Nanobody variants against a DUF1934 protein

The target was a DUF1934 domain-containing protein from Bacillota, and the binder was a 116-residue nanobody.

Target sequence: MKKEVLITIRGSQRNEWGEEDTIELTTLGYLYKKPDCYYLVYHESEVSGMEGTTTTIKIEPSRVTLNRMGKNEQKSVFEQGVFHECMYITPFGMMSLAVHPSEVFIDLTEMGGTIKLLYELNLERQKVSDNFLSIEVKEA

Starting nanobody: EVQLVESGGGLVQPGRSLTLSCAASGFIFDIHVLGWYRQAPGKQRELVAAILKTSINYADSVKGRFTISRDNAKNSIYLQMNSLRPEDTALYYCAAFNPPSGVDYWGQGTQVTVSS

Predicted structure:
């Protein structure tokens, strides 16, 4: 099954002093249902600074994998309590990137739904923020 | 509104110094990897210097000549460029990276030309 969907991404980041930034992005993409998982696929734009990159999100019952391919490359695995490190690759260089989720919430069907991630972000092996990411999926 | 605004570029003679500034607004400054990148005509854009908290990295071609610094109170980073060479001629960009959560930010660039 392949279905065009509206994807709304809401994120927040909080530093060690409690300052918080939020973002909200809305884009069209596709939801694929497979026997054991879902895939969300959309193209990044200049709005995210990653134009030329395709983002694929694999959703399993307890695990979310974010995979960016193209001009920016990244693979982050969100599994509760599991530290996952990858290389974030851009046209201009690379950096170490790791996520350490405390919560992975998945409520998704072929009709849409919500994914929520609460995690620590590390860049260049230094903790930089506590992050929240919400992904809403609605039929287009 | 997020902005990265570079300034301080210009025409200078070889061996001279120049200081670039980048003023940032609209995002939390200290959670990003902040850096200077440059692109010469016909070449790929390359890292010059990057800073995250206390960690600093320089491209080999600029080590000992260039110094990146940051001023969190002014939400700014700086690039002190000493002993400039013709091969440093490029458009210099300020950038801020925080990839898994959303948006990488780029400035519009400031031109540095090193010529006799």
């Amino acid at each position: 099954m392949k279905k065009e969907v509206l994807i709304t991404i809401r994120g927040s980041q909080r530093n060690e002093w409690g300052e918080e930034d939020t973002i909200e992005l809305t884009t069209l993409g596709y939801l694929y249902k497979k026997p054991d998982c879902y895939y969300l696929v959309y193209h990044e734009s200049e709005v995210s600074g990653m134009e030329g990159t395709t983002t694929t999100i694999k959703i399993e019952p307890s695990r979310v994998t974010l995979n960016r391919m193209g001009k920016n490359e990244q693979k982050s695995v969100f599994e509760q309590g599991v530290f996952h490190e990858c290389m974030y690759i851009t046209p201009f260089g690379m950096m170490s990137l790791a996520v350490h989720p405390s919560e992975v919430f998945i409520d998704l069907t072929e009709m849409g739904g919500t994914i929520k991630l609460l995690y620590e972000l590390n860049l260049e092996r230094q903790k930089v923020s506590d992050n929240f990411l919400s992904i809403e999926v609605k039929e287009a | 509104e997020v902005q990265l605004v570079e300034s301080g570029g210009g025409l200078v003679q070889p061996g001279r110094s120049l200081t670039l500034s980048c003023a940032a607004s609209g995002f939390i400054f200290d959670i990003h990897v902040l850096g200077w990148y440059r692109q010469a005509p016909g070449k790929q854009r390359e890292l010059v210097a990057a800073i995250l908290k206390t960690s600093i990295n320089y491209a080999d071609s600029v080590k000992g000549r260039f110094t990146i610094s940051r001023d969190n109170a002014k939400n700014s980073i700086y690039l002190q460029m000493n002993s400039l060479r013709p091969e440093d001629t490029a458009l210099y960009y300020c950038a801020a990276f925080n990839p898994p959560s959303g948006v990488d930010y780029w400035g519009q660039g400031t031109q540095v030309t090193v010529s006799s």

The site consisted mostly of strands and loops. It combined nonpolar target residues, including F92, M95, L123 and V128, with polar ones such as Q13, N15, Q126 and N131. Numbering runs sequentially along each chain and follows no antibody scheme. Every structure and outcome here was computed, and none was measured in an assay.

The substitution of D to T at position 30, in CDR1, was expected to weaken binding relative to the starting nanobody. The aspartate had rested against target N15 and hydrogen bonded to it, despite a like charge nearby on target E19. Threonine only grazed N15, so the missing hydrogen bond may explain the loss.

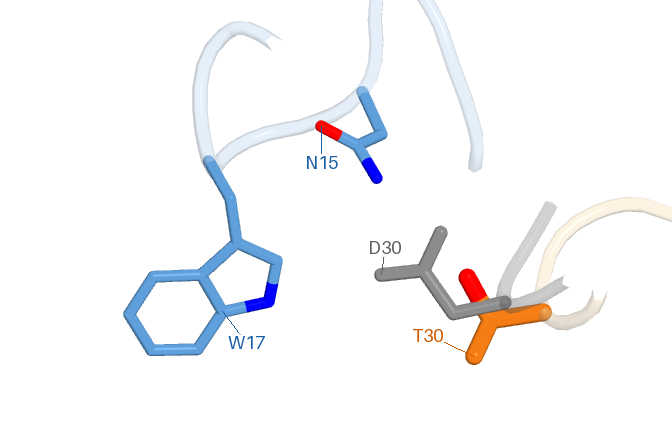
D to T at position 30, with the old side chain in gray, the new one in orange and target N15 and W17 in blue. Each close-up shows one of several predicted models, with close polar atoms joined by dashes; the discussion ignores those that don't recur across predictions.

Changing S to G at position 55, in CDR2, made the nanobody bind far worse in the prediction. The serine had made only glancing contact with target Q126, and the variant could not be placed reliably. The contacts did not explain so large an effect, although glycine may have loosened the loop.

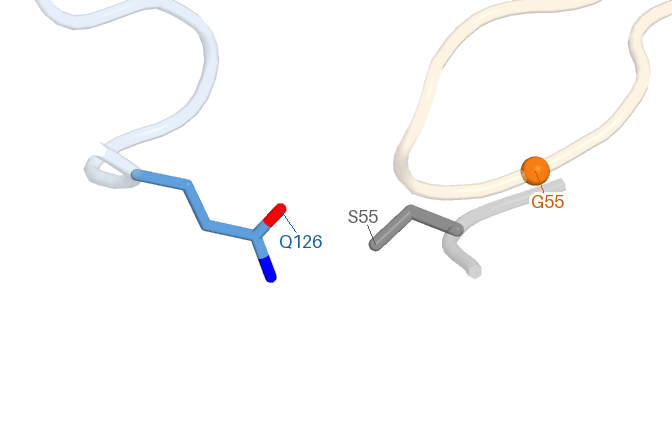
S to G at position 55, beside target Q126.

Predicted binding worsened with L to Y at position 52, also in CDR2. Leucine had lain against target L123, Q126 and V128, while the tyrosine variant had no dependable pose. This largely nonpolar patch may have been a poor home for a ring ending in a hydroxyl.

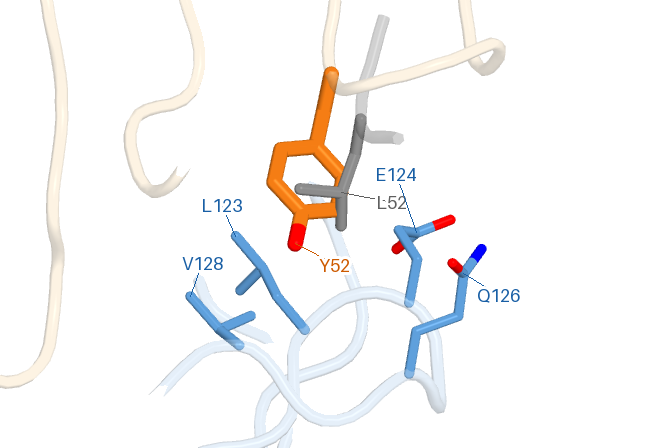
L to Y at position 52, with target L123, E124, Q126 and V128.

With D to Y at position 30, computed binding came out weaker than for the starting design. The variant's placement was uncertain, but a bulky ring probably could not reproduce the short aspartate's hydrogen bond to target N15.

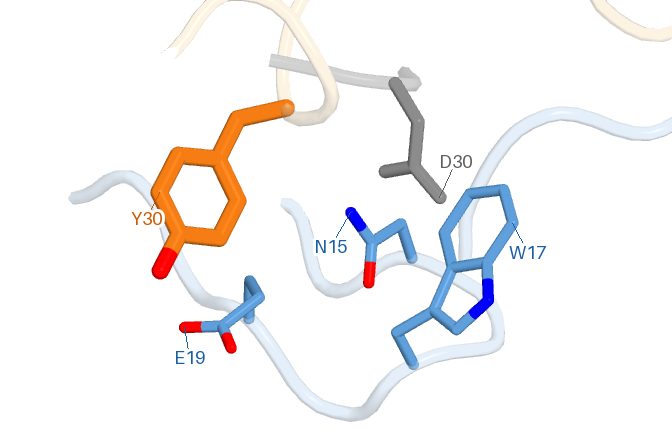
D to Y at position 30, near target N15, W17 and E19.

The variant with L to S at position 52 was predicted to engage the target far less strongly than the starting design did. No clear pose emerged. Small, polar serine presumably gave up most of leucine's packing against target L123 and V128.

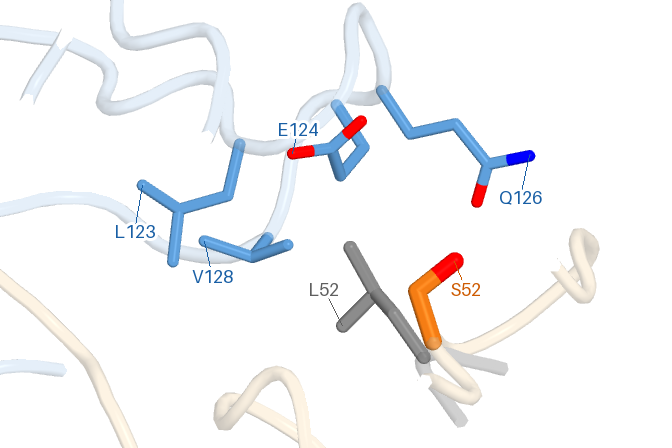
L to S at position 52, with target L123, E124, Q126 and V128.

It seemed from the prediction that the variant with L to T at position 52 also bound far less strongly than the starting design. Its position on the target was unresolved. Threonine is branched, but it is shorter and more polar than leucine and probably covered the same patch poorly.

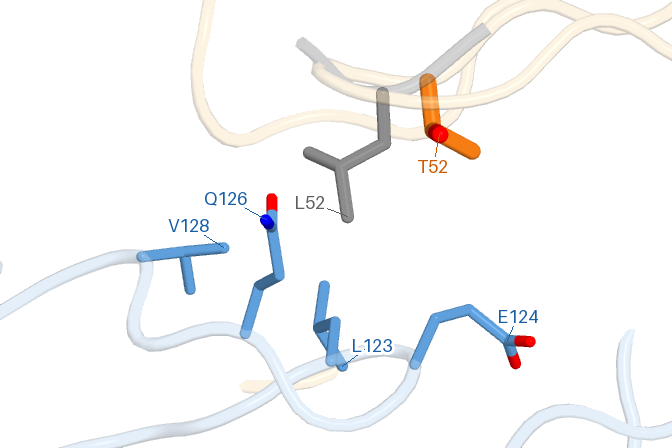
L to T at position 52, with target L123, E124, Q126 and V128.

The substitution of F to Y at position 27, in CDR1, was expected to weaken binding greatly. Phenylalanine had only brushed target D21, and the variant gave no trustworthy pose, so the contacts left the cost of one added hydroxyl unexplained.

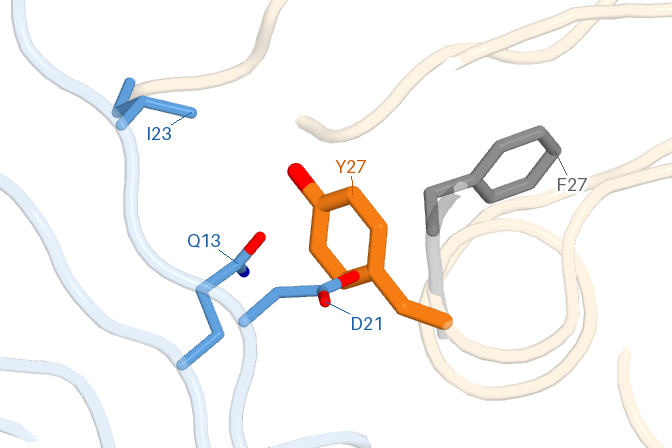
F to Y at position 27, with the variant laid onto the earlier design's pose near target Q13, D21 and I23.

Changing P to L at position 100, in CDR3, made the modelled binding worse. Proline had sat against target L97 and L121, and where leucine would lie was unclear. Both are nonpolar, which suggested a problem of size or loop shape.

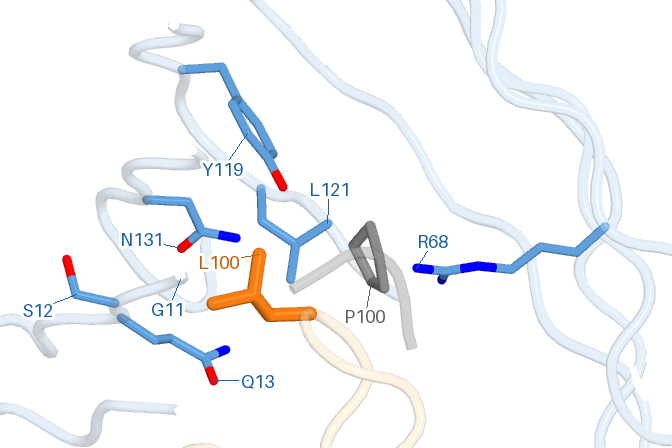
P to L at position 100, among target residues including Q13, R68, Y119, L121 and N131.

Predicted binding improved with P to S at position 100, and this variant became the best design so far. Serine traded proline's packing on target L97 and L121 for a hydrogen bond to target N131. Elsewhere, binder S55, F97 and P99 gained contacts with target E124, T90 and M95, respectively, while binder I28, I31 and V103 gave up some of theirs. The benefit may have come from both the new bond and a resettling of the loop.

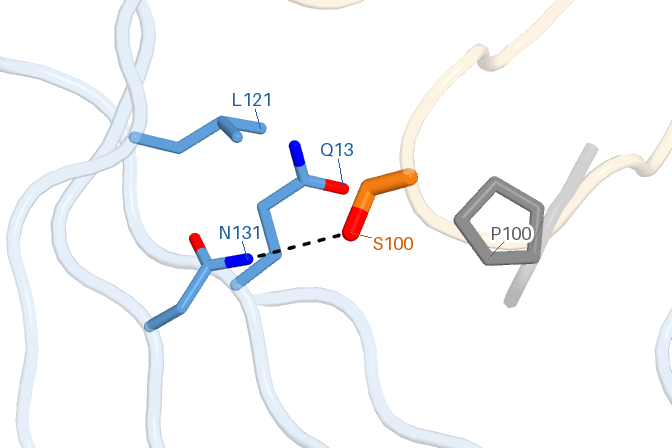
P to S at position 100, with the old binder laid onto the new pose near target Q13, L121 and N131.

With D to E at position 104, in CDR3, computed binding came out stronger than for the best design so far, and the substitution was kept alongside binder S100. In the preceding design the aspartate had lain against target F92, whereas glutamate lay against target P91. Binder Y37 gained a hydrogen bond to the P91 backbone and binder V33 met F92, though some packing elsewhere was lost. As the charge was unchanged, the extra length probably allowed a better fit around this target loop.

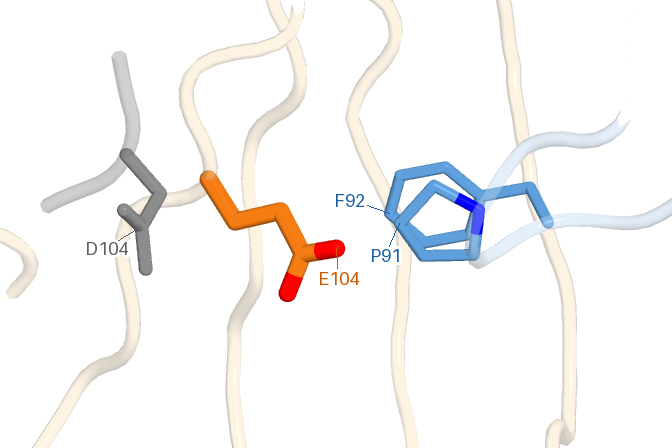
D to E at position 104, beside target P91 and F92.

The variant with F to Y at position 97, in CDR3, was predicted to engage the target less strongly than the best design so far did. Both rings contacted target T90, P91 and F92, but tyrosine hydrogen bonded to target Y88 where phenylalanine had packed against it. Binder G102 gained a backbone hydrogen bond to target N72, and binder T54 lost a hydrogen bond to target Q126. The new bonds apparently did not repay what was lost.

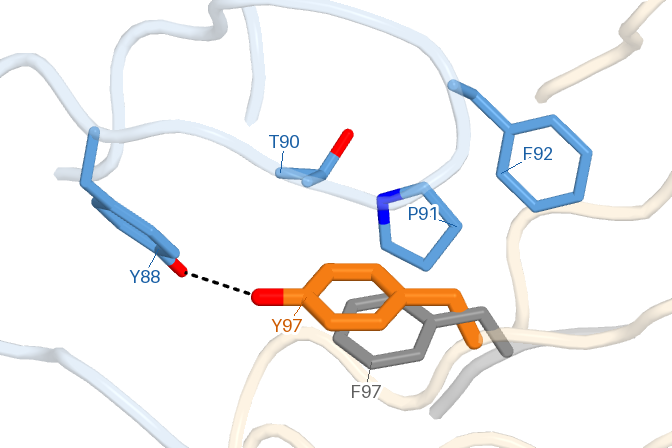
F to Y at position 97, with target Y88, T90, P91 and F92.

It seemed from the prediction that the variant with L to F at position 52 bound more strongly than the best design so far, and it was carried forward with binder S100 and E104. Phenylalanine kept leucine's packing on target L123 and V128 and its backbone hydrogen bond to target Q126. Binder K53 gained contact with Q126 and a hydrogen bond to the backbone of target K127, and binder S55 met target E124, while binder I31 left target N15. A larger nonpolar side chain probably seated CDR2 better. The earlier tyrosine differed by only a hydroxyl, but it was tried in the starting design, so the comparison was imperfect.

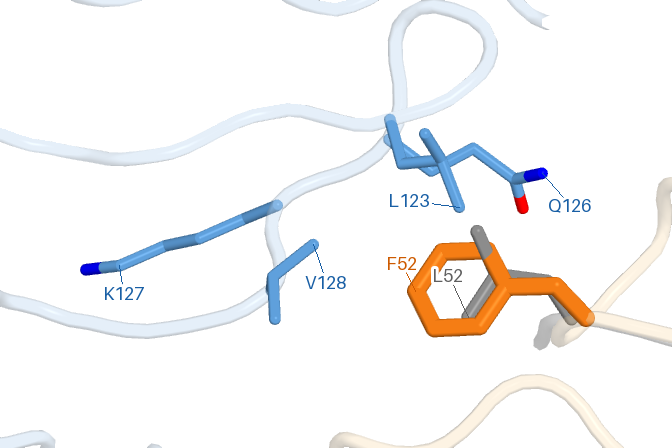
L to F at position 52, with target L123, Q126, K127 and V128.

The substitution of I to V at position 31, in CDR1, was expected to leave binding about as it was, and it was not kept. Valine preserved the contacts with target Q13 and V128 and added one with target N15, while binder S100 lost its packing on Q13. Isoleucine's extra carbon appeared to matter little.

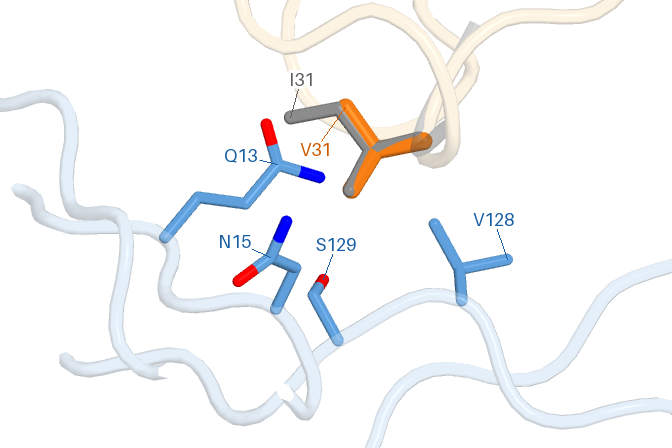
I to V at position 31, with target Q13, N15, V128 and S129.

Changing D to L at position 30 made the nanobody bind far worse in the prediction. Leucine lay against target W17 and gave up both the packing and the hydrogen bond with target N15. A new salt bridge from binder K53 to target E16 did not compensate. Together with threonine and tyrosine, this suggested that holding N15 mattered more than removing the like charge near target E19.

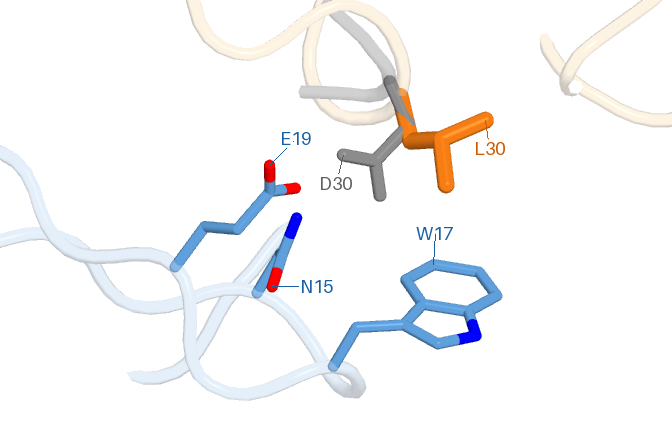
D to L at position 30, near target N15, W17 and E19.

Predicted binding worsened with F to S at position 52. The ring had covered target L123 and V128, whereas serine hardly reached target L123 and E124. Binder T54 lost its hydrogen bonds to target Q126, and binder P99 lost contact with V128, although binder K53 again paired with target E16. Nonpolar bulk here seemed to support the neighboring contacts too.

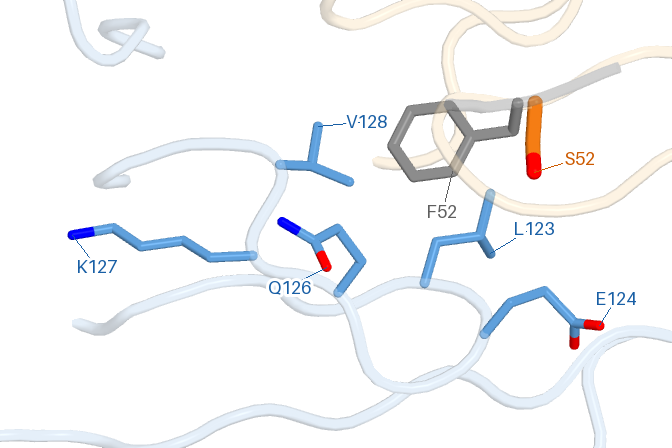
F to S at position 52, with target L123, E124, Q126, K127 and V128.

With P to G at position 99, in CDR3, computed binding came out far weaker than for the best design so far. Glycine kept the backbone hydrogen bond to target Y88 but lost proline's packing on target L123 and V128. Binder F52 also lost its backbone bond to target Q126. Proline probably supplied both nonpolar surface and loop stiffness.

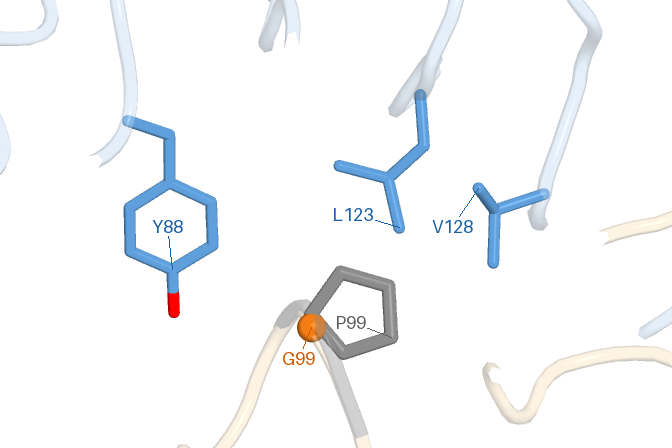
P to G at position 99, with target Y88, L123 and V128.

The best design overall combined P to S at position 100, D to E at position 104 and L to F at position 52. Its predicted binding was far better than that of the starting nanobody. The interface was modelled with confidence and included a salt bridge from binder E104 to target K71.

Final nanobody: EVQLVESGGGLVQPGRSLTLSCAASGFIFDIHVLGWYRQAPGKQRELVAAIFKTSINYADSVKGRFTISRDNAKNSIYLQMNSLRPEDTALYYCAAFNPSSGVEYWGQGTQVTVSS

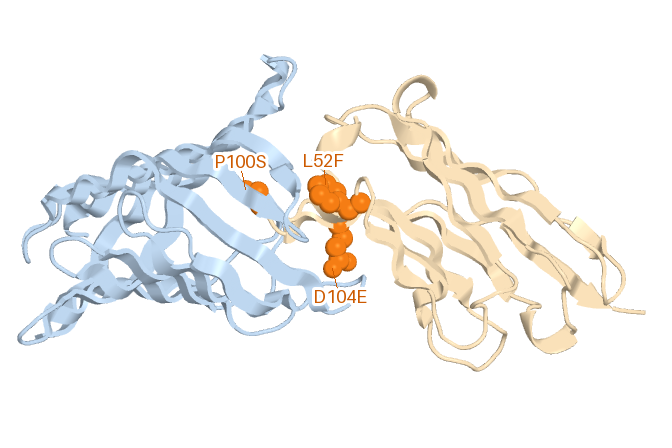
The final complex, with the target in pale blue, the binder in pale orange and the side chains that differ from the start as orange spheres.

The predictions favored a binder that covered the target's nonpolar patches with nonpolar side chains: F52 and P99 against target L123 and V128, and F97 against target Y88 and the loop from T90 to F92. Around these, they favored aspartate at binder position 30 for target N15, a small hydrogen-bonding serine at 100 for target N131, and the longer glutamate at 104 near target P91 and K71. Either isoleucine or valine served at binder position 31. The binder substitutions to avoid, by these predictions, were small polar residues at 52, tyrosine at 27, 52 or 97, glycine at 55 or 99, leucine at 100, and threonine, tyrosine or leucine at 30.